# Substitutions in a minibinder against a Granulosicoccus DUF934 protein

The target, a DUF934 domain-containing protein from Granulosicoccus: MPLLRNGQLVSKNPWVRLEDDADYPLQSTDASAAQAPVLASLTRFLALQAVGSHTVSGVYLAPEDDVQLLAGHLHRIQLIVIDFPKFTDGRGYSQARMLRDHFHFSGELRASGDIRPDQLLFMARAGIDAFEFTEAPDELLVKQILSRFRVNYQPSYALPVAG

The starting 80-residue binder: SRMAELLKDAVDRLMEKYRMDLGWLRDLIEAMAEIVPADRLYRKVREVLVDYAENGYPGYPDQPSLEEVERLMEEVERLR

Predicted starting complex, target first:
């Protein structure tokens, strides 16, 4: 799936999503080989943390997930993916703002799902800095939208909330 | 802009009447109003509210009917 990150279309997404029912070894059997970063649901991530496994470093959030449950774990997380099942579902914006403004998460915040170009500015202002599309967007159009909106892909968590 | 203020007022009235949390939509109106024409802002907000009327809003059992949304949007257009 095409990925826009920091204003650039990226051809590689190295993250592998762990299915909720998939087995995941608590110990690596090959510490030197293909250690693709792994993304898990919030529930699965927390279960792995509870048994002392810290090898999962990505979290996938459904709109109903409570981001407060990630408090205390954020230093071990490199990627949080926020699901937008419909462009009219606003819950992901609240999740992003809480992660950035309240918990000061400095890793990648990625929007996935029903991503509409005319909402990219607002997503970026909420602290989202990566966008996973179902089809490759027109790169020039996306860049024009973002530059016209004067949105800096720099995370808003490093600056006061823009007004 | 005048369109943004009218749309925010309409959203505020719906939030109060139906106890919906549409703060995100209010914020979206603010963000888009800086860079898109009034007509496009109007159509975006209408598209969102129509979707709520037809399909519901997650977690909120009460939402406006399509007729109410259309009447509200006509009022916004008349007052612009």
């Amino acid at each position: 799936m095409p990925l826009l990150r920091n204003g650039q279309l990226v051809s590689k997404n190295p993250w592998v999503r762990l299915e909720d029912d998939a087995d995941y070894p608590l110990q690596s059997t090959d510490a030197s080989a293909a250690q693709a970063p792994v993304l898990a649901s919030l529930t699965r991530f927390l279960a792995l943390q509870a048994v002392g496994s810290h090898t999962v470093s990505g979290v996938y959030l459904a709109p109903e997930d409570d981001v407060q449950l990630l408090a205390g774990h954020l230093h071990r997380i490199q990627l949080i993916v926020i699901d937008f099942p419909k462009f009219t579902d606003g819950r992901g914006y609240s999740q992003a703002r809480m992660l950035r403004d309240h918990f000061h998460f400095s890793g990648e915040l990625r929007a996935s799902g029903d991503i509409r170009p005319d909402q990219l500015l607002f997503m970026a202002r909420a602290g989202i800095d990566a966008f996973e599309f179902t089809e490759a967007p027109d790169e020039l159009l996306v860049k024009q939208i973002l530059s016209r909106f004067r949105v800096n892909y720099q995370p808003s968590y490093a600056l006061p909330v823009a007004g | 802009s005048r369109m943004a203020e009218l749309l925010k007022d309409a959203v505020d009235r719906l939030m109060e009447k139906y106890r919906m949390d549409l703060g995100w939509l209010r914020d979206l109106i603010e963000a888009m109003a800086e860079i898109v024409p009034a007509d496009r802002l109007y159509r975006k907000v209408r598209e969102v509210l129509v979707d709520y009327a037809e399909n519901g809003y997650p977690g909120y059992p009460d939402q406006p009917s399509l007729e109410e949304v259309e009447r509200l949007m006509e009022e916004v257009e008349r007052l612009r």

The binder's second and third helices cover the site. Helix 2 lies against target Y93, L121, F122 and R125, while helix 3 meets the loop carrying K86, F87 and T88. Both reach D118 and Q119. Throughout, residues numbered above 80 are the target's, and the rest are the binder's.

All structures and binding effects here come from computation, not experiment. Each variant is built on and compared with the incumbent, the best design so far.

## L28F, K44M and P58D

Binder L28 rests on target Q119 and F122, K44 salt-bridges D118 and hydrogen-bonds to Q119, and P58 touches R91. Replacing all three is predicted to be harmful. F28 keeps only F122, M44 merely leans on D118, and D58 hardly reaches R91. The thinner contacts may explain this, though no substitution can be singled out.

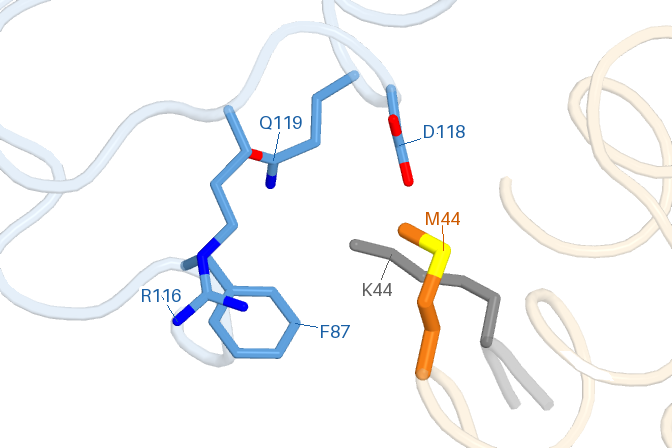
K44M, with the old side chain gray, the new one orange, and target F87, R116, D118 and Q119 blue. Here and below, any dashes link polar atoms that lie close in one sampled model; the text counts only contacts that most of the models share.

## I35V, K44R and Y52R

I35 touches target L121, K44 pairs with D118, and Y52 hydrogen-bonds to the T88 backbone. The combination is predicted to be harmless but no real gain, so the starting design stays. V35 moves to I145, and both arginines preserve those polar links. R44 also reaches F87, but repulsion from nearby R116 may offset that.

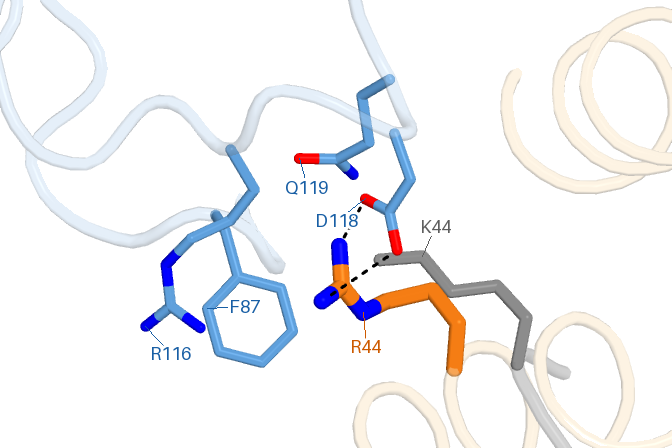
K44R near target F87, R116, D118 and Q119.

## L28N, I35L and E47K

L28 contacts target Q119 and F122, I35 contacts L121, and E47 lies against F87. The predicted effect is strongly negative, and the binder cannot be placed reliably. Making a packing residue polar and reversing a charge are both plausible causes, but there are no trustworthy contacts to inspect.

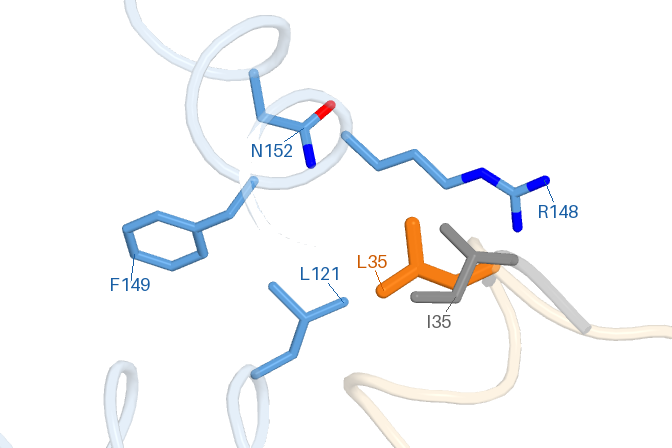
I35L with target L121, R148, F149 and N152.

## A31V, I35V and K44F

A31 touches target F122, I35 touches L121, and K44 makes polar links to D118 and Q119. This set is predicted to be very helpful and becomes the incumbent. V31 spans L121 and F122, V35 reaches I145 and R148, and F44 lies across F87, D118 and Q119. Binder E34 also gains a salt bridge to R148. Broader nonpolar packing probably outweighs the lysine's lost bonds, though the credit belongs to the group.

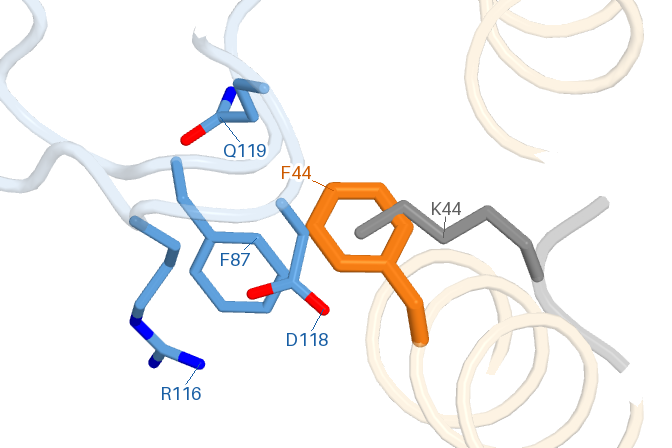
K44F among target F87, R116, D118 and Q119.

## E47W

In the new incumbent, E47 lies against target F87 and salt-bridges R116. Tryptophan is predicted to be very harmful. It still touches F87 but cannot pair with R116, and binder F44 loses D118. The charge here seems worth more than a large ring.

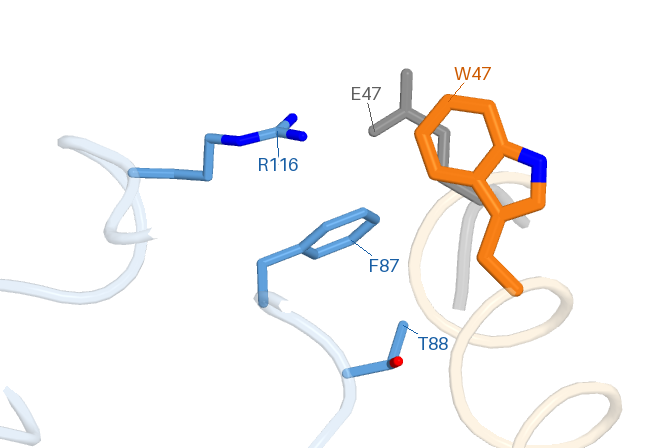
E47W beside target F87, T88 and R116.

## L28V, M32Q and V35A

L28 contacts target Y93 and F122, M32 contacts D118, and V35 contacts I145 and R148. The predicted effect is sharply negative. The binder shifts, with Q32 hydrogen-bonding to the F122 backbone and A35 meeting R125. V28 keeps its partners, but V31 leaves L121 and F122. Smaller and more polar side chains may no longer hold helix 2 in register.

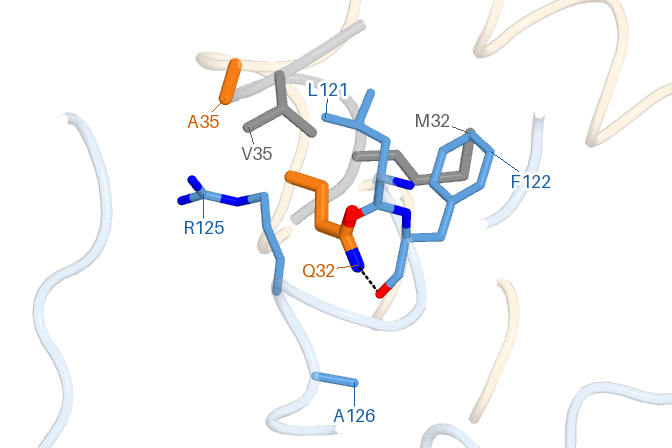
V35A and M32Q, with the designs superimposed, near target L121, F122 and R125.

## Y52E

Y52 hydrogen-bonds to the backbone of target T88. Glutamate is predicted to be harmful. It scarcely reaches T88, and binder E34 loses its bridge to R148. Tyrosine and arginine can both donate a hydrogen bond, whereas a carboxylate cannot, which is the likely difficulty.

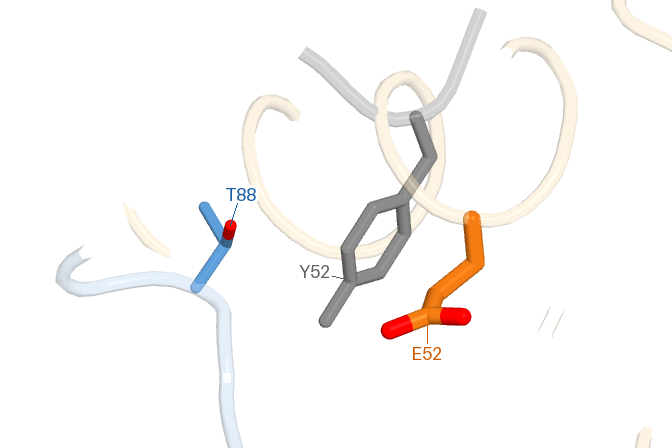
Y52E next to target T88.

## V48L

V48 sits against target F87 and T88. Leucine is predicted to be helpful and is carried forward. It keeps both partners, while binder W24 gains D89 and L28 loses Y93. The longer side chain may fill the space against the loop better, although the contacts alone do not establish that.

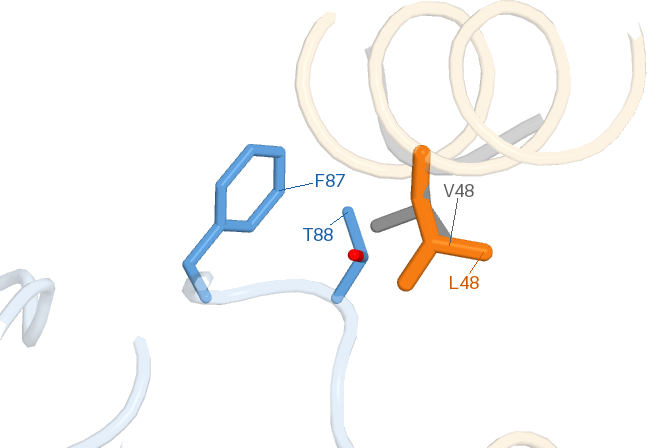
V48L against target F87 and T88.

## V31F, R40E and L48M

V31 covers target L121 and F122, R40 salt-bridges D118, and L48 meets F87 and T88. Together the substitutions are predicted to be very harmful, leaving no credible binding mode. Phenylalanine could crowd helix 2 and glutamate could repel D118, but neither is tested alone.

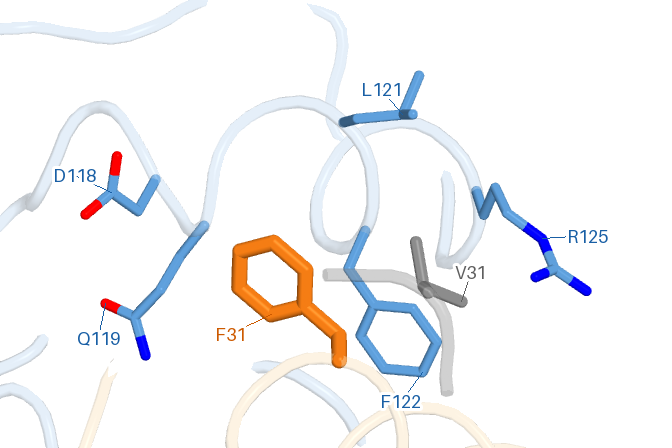
V31F with target D118, Q119, L121, F122 and R125.

## L28H

L28 now touches only target F122. With histidine, the predicted effect is strongly negative. H28 adds a hydrogen bond to Y93 and contact with Q119, but W24 loses D89 and V35 loses a backbone hydrogen bond to Q144. The cost of burying a polar ring may exceed the value of its new contacts.

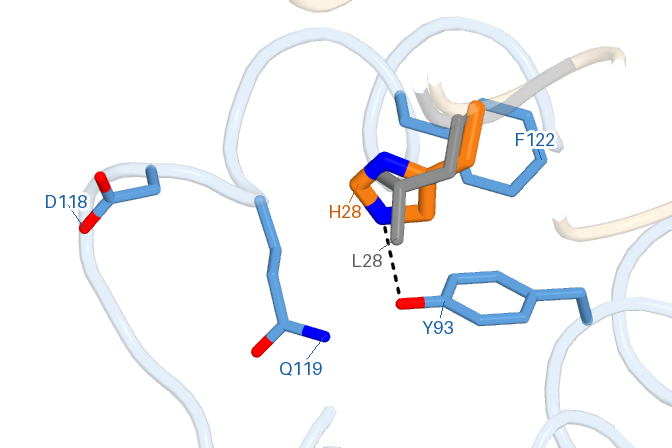
L28H among target Y93, D118, Q119 and F122.

## W24T, V35Y and R40I

W24 spreads over target T88, D89, G90 and Y93, V35 nestles among L121, I145 and R148, and R40 pairs with D118. This variant is predicted to be very harmful, and its placement is uncertain. Removing a broad ring, enlarging the valine and giving up a salt bridge could each contribute.

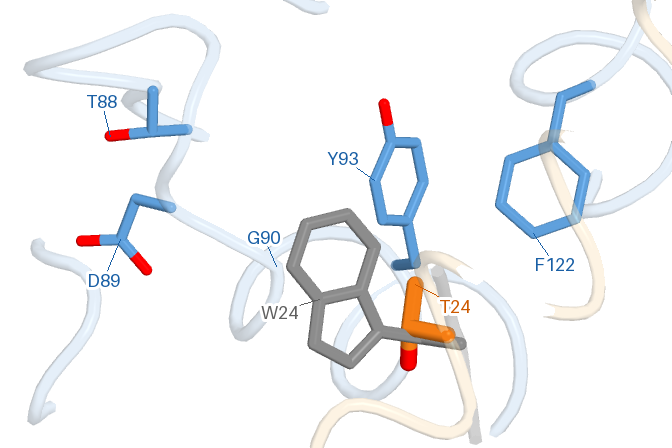
W24T, laid onto the incumbent's pose, near target T88, D89, G90 and Y93.

## F44L, L48I and Y52R

F44 spans target F87, D118 and Q119, L48 contacts F87 and T88, and Y52 bonds to the T88 backbone. A large negative effect is predicted. L44 retains only F87, I48 keeps both partners, and R52 touches T88 without the hydrogen bond it made earlier. Binder V35 also loses Q144 and I145, suggesting that changes on helix 3 loosen helix 2.

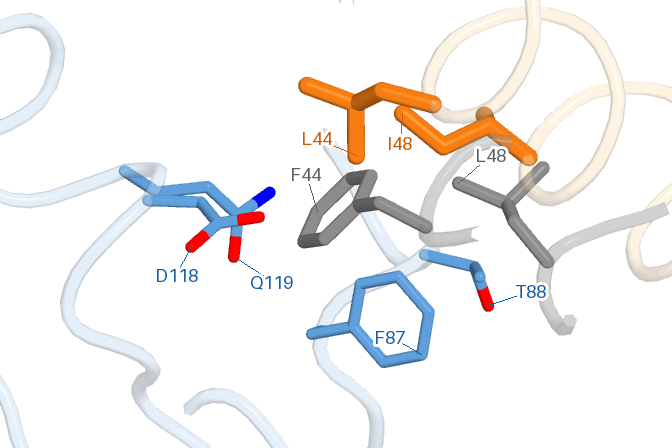
F44L and L48I facing target F87, T88, D118 and Q119.

## V35L

V35 contacts target L121, I145 and R148, with a backbone hydrogen bond to Q144. Leucine, although chemically similar, is predicted to be very harmful. It keeps L121 and R148 but loses I145 and Q144, while W24 loses D89. This spot appears to suit valine's compact shape.

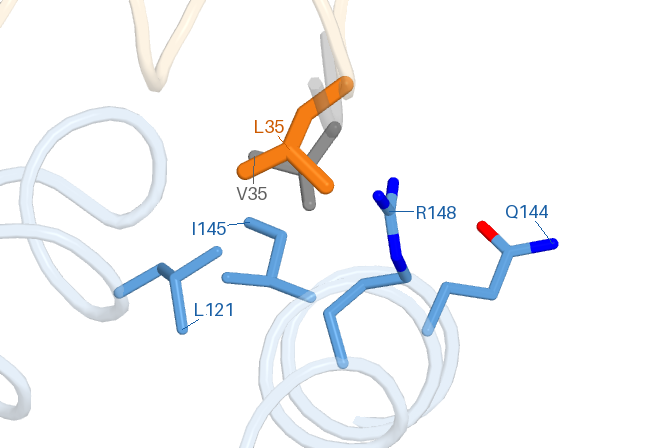
V35L among target L121, Q144, I145 and R148.

## L28V, E34V and V35E

L28 rests on target F122, E34 bridges R125 and R148, and V35 sits by L121 and I145. The predicted effect is heavily negative, with no dependable pose. Moving the acid along by one residue plausibly strands the arginines and puts charge against nonpolar surface, although L28V may also contribute.

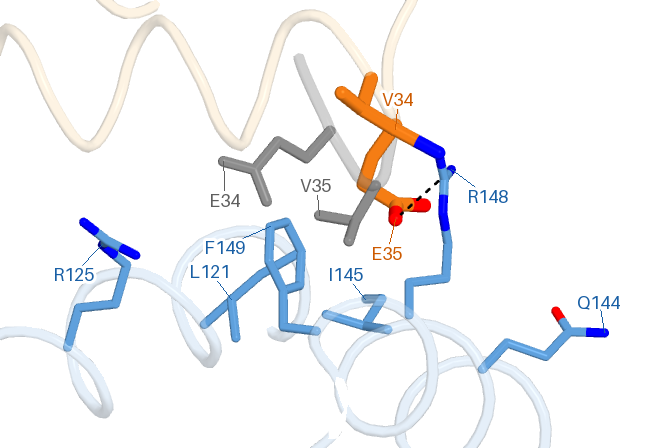
V35E and E34V with target L121, R125, I145 and R148.

## D51H

D51 salt-bridges target K86 and hydrogen-bonds to T88. Histidine is predicted to be harmful. It preserves the T88 bond but only touches K86, and V35 loses its bond to Q144. The missing charge pair is the likeliest reason.

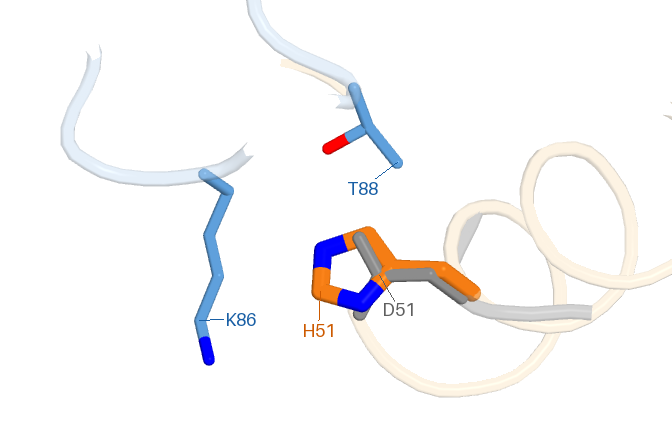
D51H beside target K86 and T88.

## V31D

V31 lies on target L121 and F122. The predicted effect of aspartate is negative. D31 leaves both for R125, and the binder loses its E34–R148, V35–Q144 and W24–D89 contacts. A carboxylate is probably a poor match for this hydrophobic patch.

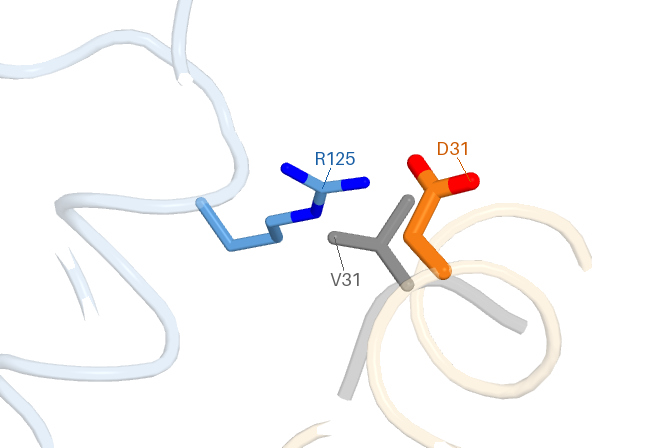
V31D, with the designs superimposed, near target R125.

## D51M

D51 links to target K86 and T88 through its carboxylate. Methionine is predicted to be very harmful, and no convincing complex emerges. It can supply neither the charge nor a comparable hydrogen bond, which may be why it fares worse than histidine.

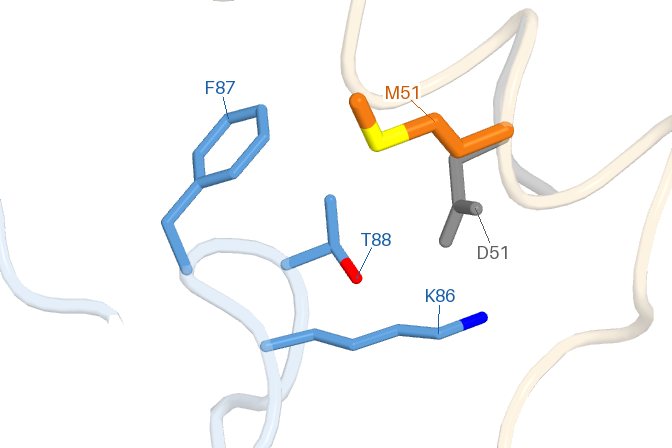
D51M, laid onto the incumbent's pose, near target K86, F87 and T88.

## The resulting design

The best design carries A31V, I35V, K44F and V48L: SRMAELLKDAVDRLMEKYRMDLGWLRDLIEVMAEVVPADRLYRFVRELLVDYAENGYPGYPDQPSLEEVERLMEEVERLR

It is predicted to be a large improvement on the start, and its interface is modelled with confidence.

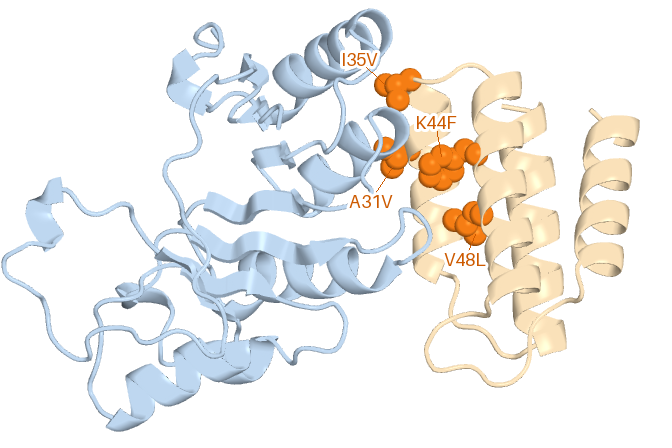
The final complex, with the target pale blue, the binder pale orange and the substituted side chains as orange spheres.

## What this target wants

The predictions favor closely fitted nonpolar side chains at the center. On binder helix 2, that means L28 on target F122, V31 across L121 and F122, and a compact V35 against I145. On helix 3, F44 and L48 cover F87 and its neighbors. W24 makes broad contact around G90 and Y93, though neither it nor F44 is tested alone.

Around this core, the predictions favor complementary charges: binder E47 for target R116, D51 for K86 and, on less direct evidence, E34 for R125 and R148 and R40 for D118. Position 52 appears to need a hydrogen-bond donor for the T88 backbone.

They disfavor histidine at 28, aspartate at 31, leucine in place of V35, and giving up the acids at 47 and 51. Shape seems to matter as much as hydrophobicity, since the same valine-to-leucine substitution is predicted to be helpful at 48 and very harmful at 35.